Side-chain changes in a minibinder against an Aeromonas phage tail assembly protein

The binder covers a largely hydrophobic, helical surface of an Aeromonas phage tail assembly protein, edged by polar and acidic side chains. The effects described, like the structures behind them, come from computational prediction and may not reflect real binding.

Target sequence: MEQPSITLTTPIQRGEQVYTELTLTKPAKVAQLRGINTVELLNLNVDALIKFIPRVSTPSLTEQEVGNLDPADLLQAGMVIIGFFIKPEVAFLPA

Starting binder, 63 residues: SSEEAIRLLIDILRRNAKTIIEFTGGKEKKIRRVVKQAKNVFGDAVASITVDELMEIVKEAAQ

Modelled complex:
Amino acid sequence: MEQPSITLTTPIQRGEQVYTELTLTKPAKVAQLRGINTVELLNLNVDALIKFIPRVSTPSLTEQEVGNLDPADLLQAGMVIIGFFIKPEVAFLPA
Amino acid sequence: SSEEAIRLLIDILRRNAKTIIEFTGGKEKKIRRVVKQAKNVFGDAVASITVDELMEIVKEAAQ
Repeated sequence: MEQPSITLTTPIQRGEQVYTELTLTKPAKVAQLRGINTVELLNLNVDALIKFIPRVSTPSLTEQEVGNLDPADLLQAGMVIIGFFIKPEVAFLPA
Repeated sequence: SSEEAIRLLIDILRRNAKTIIEFTGGKEKKIRRVVKQAKNVFGDAVASITVDELMEIVKEAAQ
């Protein structure tokens, strides 16, 4: 299973640790979607992204860390997340 | 199909074009990073449309 990542323009700092890359993994379990409106994710809703990204990111971010992302970095993550719910390769495959 | 993948990519970018411009502050380099990430989500299925073409689509849709 592919694990797309984004390169952060504003790195995340956790003390001495500096993260410049965020890996996002497609949710495998329904519980990861609890309380998440997927339509809001498709529209890049900030509140939805703040709740969802912690559940699928590596390193696993807190909601505070997601809220402190550069807005452009948030959009990059949002594009990856949109891809989890839209699969043109499936629509592409012949029967 | 590649055509279906490209249409989906374009629809996603058009739907979110104003948000993209707003959150990037209109900065060309930042918009390009977002657009490139969106294109990468679809991989080889959208190889025939360029980042530059997608950039123009976003800018036009955001007007």

The binder's first helix runs across the target's I86, I82, L44 and L75, while its second lies over the target's A72, Q76, M79 and V80. Below, residues belong to the binder unless assigned to the target. Each candidate is built on the current lead, initially the starting binder, and compared with it.

If the binder takes on T24I and A45E, its engagement with the target will likely be enhanced. T24, in the first helix, only grazes the target's A72 and L75, whereas isoleucine packs against both. Nearby, F23 adds a contact with the target's L74, and R33 gains a salt bridge to its D73, although I20 leaves its M79. Loop position 45 makes no lasting contact either way, so better hydrophobic packing at 24 is the likelier cause. Both mutations are carried forward.

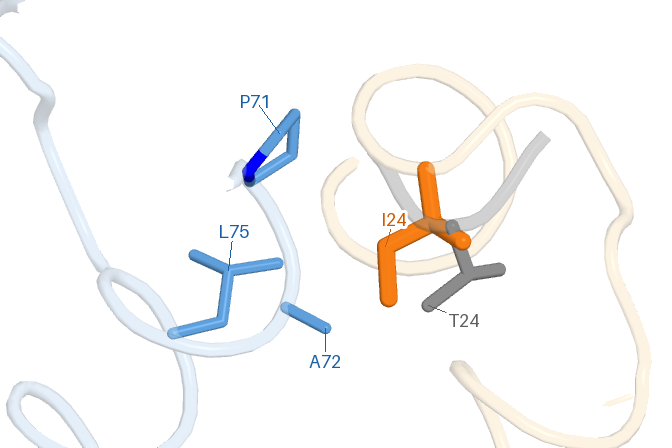
T24I beside the target's P71, A72 and L75, with the old side chain gray, the new one orange and target residues blue. These views use one predicted model apiece and draw its polar contacts as dashes; a bond that most other predictions lack is treated as absent in the text.

When L13D, K30P and F42M are introduced, predicted binding is greatly weakened, and no reliable pose emerges. In the lead, L13 brushes the target's M79, K30 pairs with its D70, and F42 rests on its I86. Proline removes that charge pair and may distort the second helix, while aspartate brings charge near a hydrophobic surface.

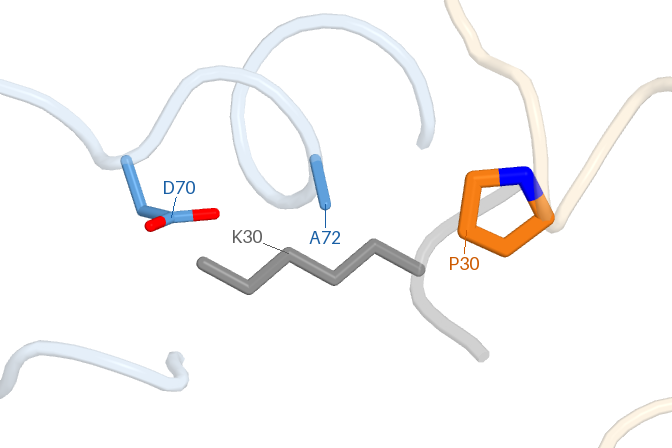
K30P, laid onto the lead's pose, with the target's D70 and A72.

The L13F, I20V, Q37N mutant should bind far less avidly than the current lead. I20 normally packs on the target's L44 and L75, and Q37 on its Q76 and V80. Phenylalanine adds bulk and asparagine suits a helix poorly, but without a dependable pose the cause stays open.

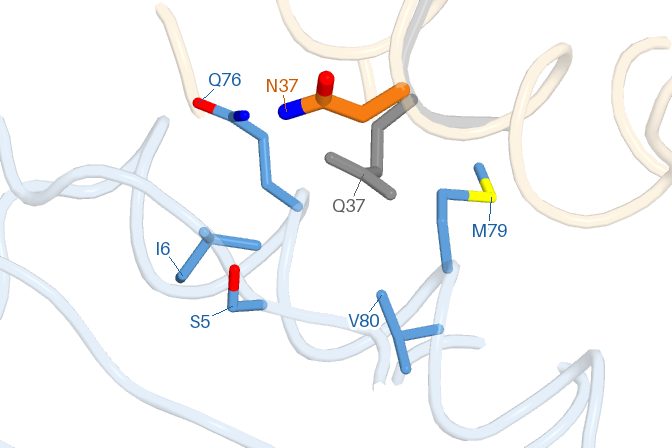
Q37N, laid onto the lead's pose, near the target's I6, Q76, M79 and V80.

Against the target, E4W with R33W makes for a much worse predicted binder, which cannot be placed with confidence. E4 only skims the target's V90, but R33 hydrogen-bonds to its T7 backbone, T9 and Q76 and pairs with its D73. An uncharged, rigid indole is probably a poor substitute in this polar site.

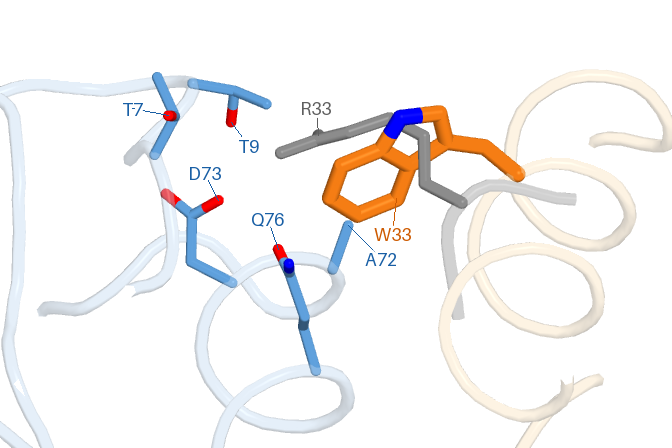
R33W among the target's T7, T9, A72, D73 and Q76.

With K30R and R33E, engagement will likely be severely impaired. The pose shifts, and neither new residue keeps a stable contact, so the salt bridges to the target's D70 and D73 disappear. Arginine conserves the charge at 30, whereas glutamate reverses it at 33 and is plausibly repelled by this acidic edge.

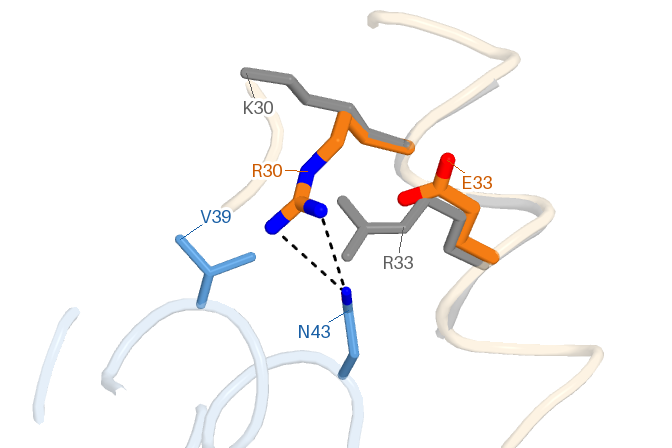
R33E and K30R, with the old binder laid onto the new pose and the target's V39 and N43 drawn.

Introducing V34H and Q37G sharply weakens predicted binding and leaves the pose uncertain. V34 sits on the target's L75 and M79, where a larger, polar ring may fit badly. Glycine removes the side chain that lay on the target's Q76 and V80 and may loosen the helix.

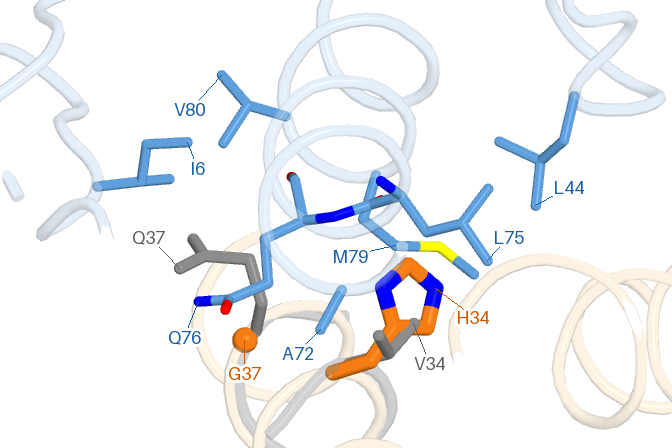
V34H and Q37G, laid onto the lead's pose, near the target's L75, Q76, M79 and V80.

The L8E, V34I, A38M mutant should bind much less avidly, and it finds no convincing pose. Glutamate replaces a leucine that packs on the target's I86 and V90. V34 and A38 both meet the target's M79, so enlarging them together may crowd it.

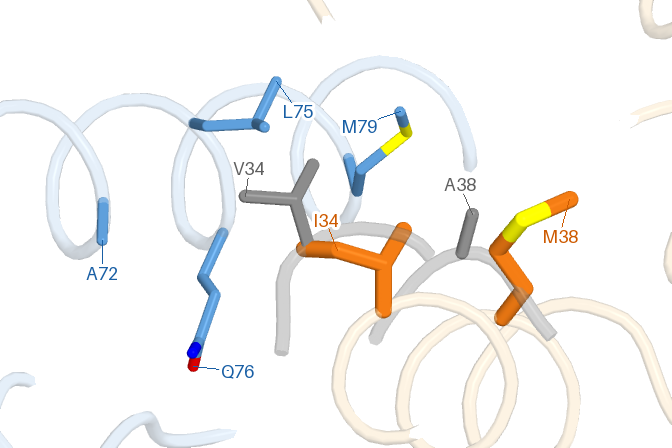
V34I and A38M with the target's A72, L75, Q76 and M79.

I20V with N40D makes for an essentially unchanged binder in the prediction. Valine lets go of the target's L44 but keeps its L75, aspartate gives up only a glancing contact with its M1, and F42 picks up its P88. This tolerance suggests that the earlier loss involving I20V owes more to L13F or Q37N. The lead stays as it is.

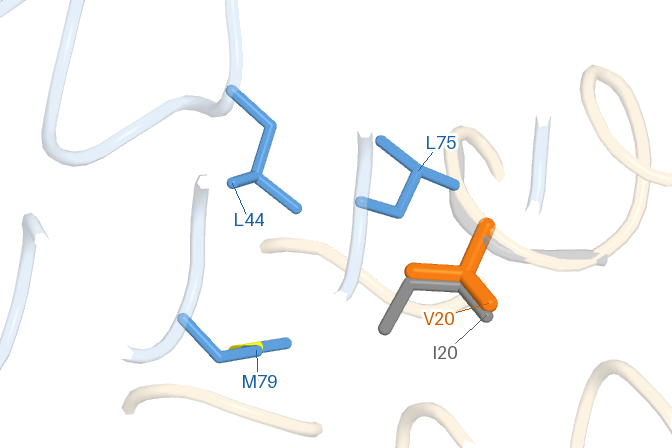
I20V beside the target's L44, L75 and M79.

If the binder takes on A5K and A38S, its engagement will likely be badly impaired, with no trustworthy pose. A5 has only a marginal contact with the target's V90, while A38 packs on its M79. A hydroxyl may be unwelcome against methionine, though the lysine could also be responsible.

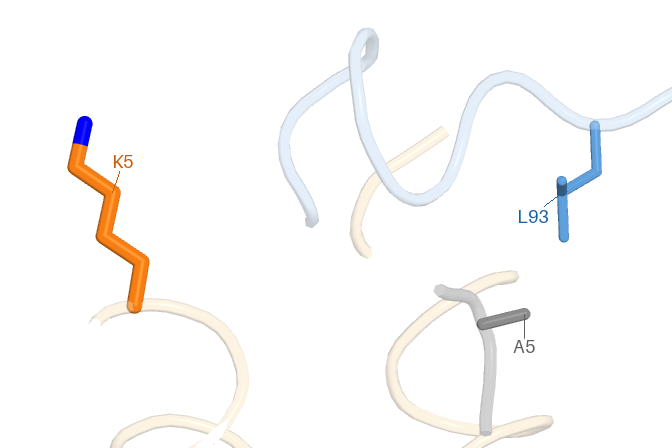
A5K, laid onto the lead's pose, with the target's L93.

When L13M, V34Y and E45M are introduced, modelled binding is greatly weakened. Tyrosine retains the valine's partners and hydrogen-bonds to the backbone of the target's L75, while both methionines touch the target only lightly. However, the pose shifts: N16 loses its hydrogen bond to the backbone of the target's L42, and I12 leaves its I86. The large ring may gain a local bond at the cost of displacing the first helix.

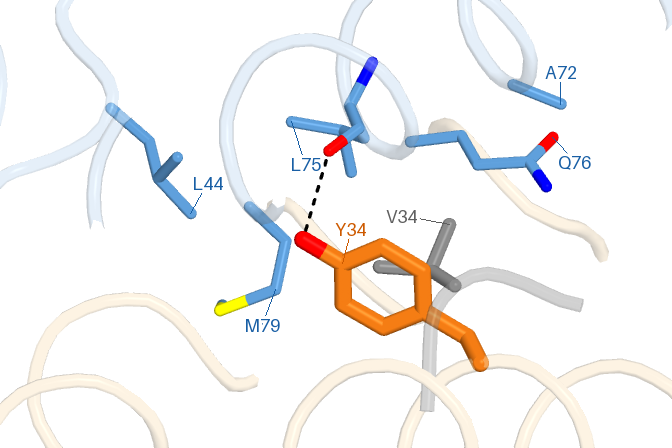
V34Y with the target's L44, A72, L75, Q76 and M79.

The L8W, R33Y, E45D mutant should bind far less avidly than the lead. Tryptophan scarcely reaches the target's I86, which leucine covers along with its V90. Tyrosine keeps the bond to the target's T7 backbone, but merely packs on its T9 and Q76 and cannot form the salt bridge. Position 45 stays out of contact, so the aromatic substitutions are the likelier causes.

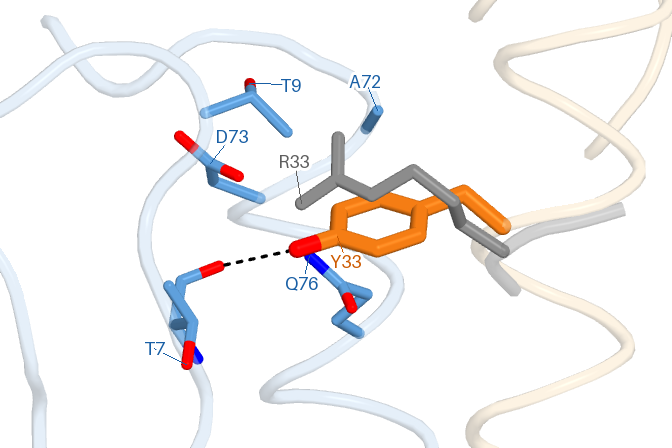
R33Y among the target's T7, T9, A72, D73 and Q76.

V34I with V41I makes for a much worse predicted binder. I34 still meets the target's L75 and M79, but position 41 moves from its V80 to its M79. As the pose shifts, I20 loses the target's L75, R33 its T7 backbone and A38 its M79. Even an extra methylene at each site seems more than this face of the second helix accommodates.

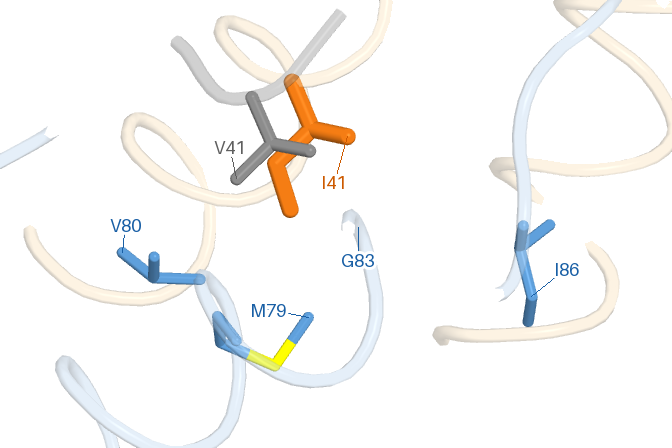
V41I with the target's M79, V80, G83 and I86.

With K29E, V34I and A38M, engagement will likely be severely impaired, and the pose is unresolved. K29 has no persistent target contact. The same enlarged pair recurs here with L8 intact, strengthening the inference of crowding around the target's M79.

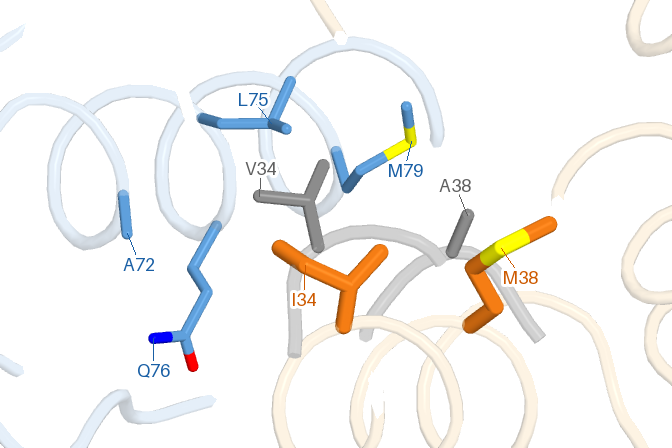
V34I and A38M beside the target's A72, L75, Q76 and M79.

When R33K and Q37A are introduced, predicted binding is left essentially unchanged. Lysine keeps only the hydrogen bond to the target's T9, alanine retains its Q76 but not its V80, and I12 gains its M79. Much of the arginine's network thus appears dispensable when a flexible cation remains. Alanine also favors helices, unlike the asparagine and glycine tried at 37. Neither mutation is retained.

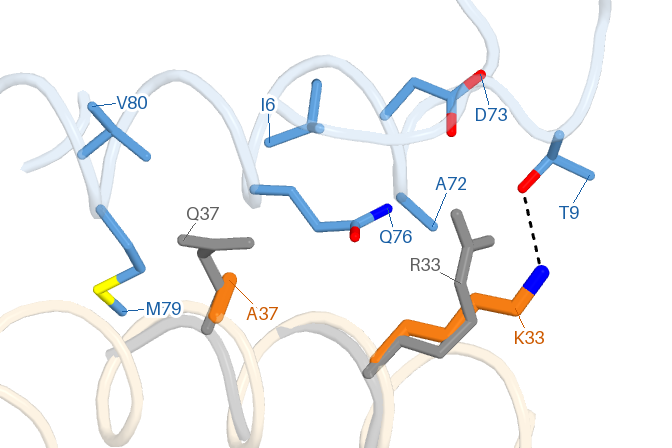
R33K and Q37A near the target's T9, D73, Q76 and V80.

The E4D, F23L, G43E mutant should bind more avidly than the current lead. Leucine keeps the phenylalanine's packing on the target's V46 and L75 while giving up its P71 and L74. Neither D4 nor loop residue E43 holds a contact, and R33 loses its salt bridge to the target's D73. The contacts do not explain the gain. All three mutations are carried forward.

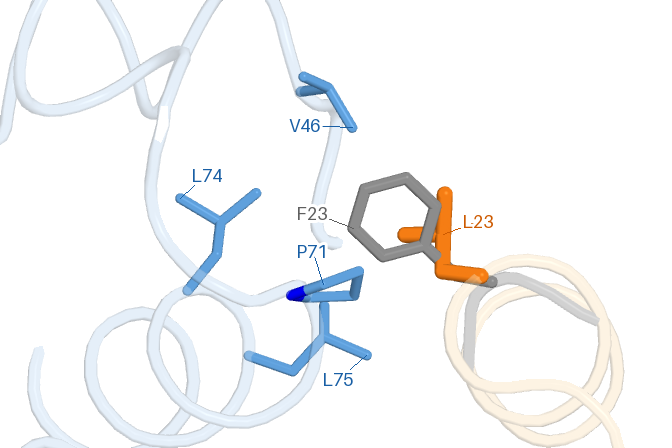
F23L with the target's V46, P71, L74 and L75.

Against the target, R15K, T19V and I24M make for a worse predicted binder. K15 turns a faint contact into a hydrogen bond with the target's N43, and V19 remains peripheral. Methionine at 24 extends to the target's P71, and I20 gains its L44 and M79. Yet L23 leaves the target's V46, and K30 loses both its D70 and A72, losses that may outweigh the additions.

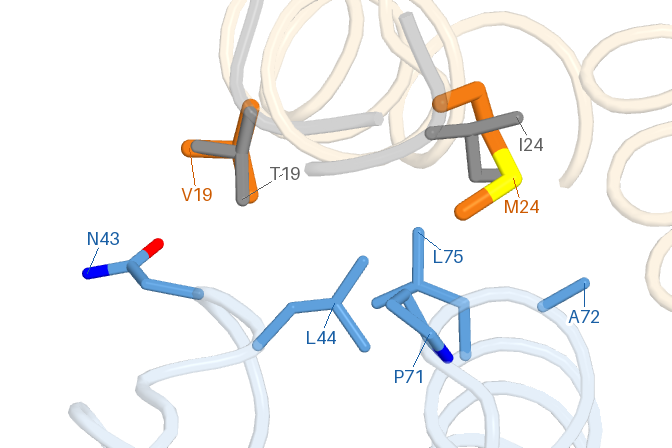
I24M and T19V with the target's N43, L44, P71, A72 and L75.

The best design overall carries E4D, F23L, T24I, G43E and A45E. It is predicted to bind far better than the starting binder, with a confidently modelled interface.

Final sequence: SSEDAIRLLIDILRRNAKTIIELIGGKEKKIRRVVKQAKNVFEDEVASITVDELMEIVKEAAQ

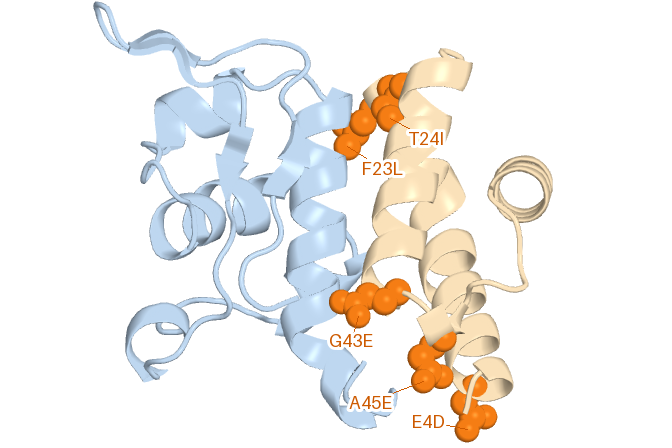
The final complex, with the target pale blue, the binder pale orange and side chains that differ from the start as orange spheres.

For this target, the predictions favor medium-sized aliphatic side chains along the first helix: L8 and I12 over the target's I86, I82 and M79, and I20, L23 and I24 around its L75, with valine tolerated at 20. N16 supplies a hydrogen bond to the backbone of the target's L42. On the second helix, they favor compact, nonpolar V34 and A38 against the target's M79, glutamine or alanine at 37, and F42 on its I86. The polar edge suits K30 opposite the target's D70 and arginine or lysine at 33.

The predictions disfavor added bulk at 34, replacement of L8, L13 or A38, aromatic or acidic residues at 33, and proline or glycine at the second helix's contact positions. Since these mutations are all tested in combination, their individual effects remain inferences.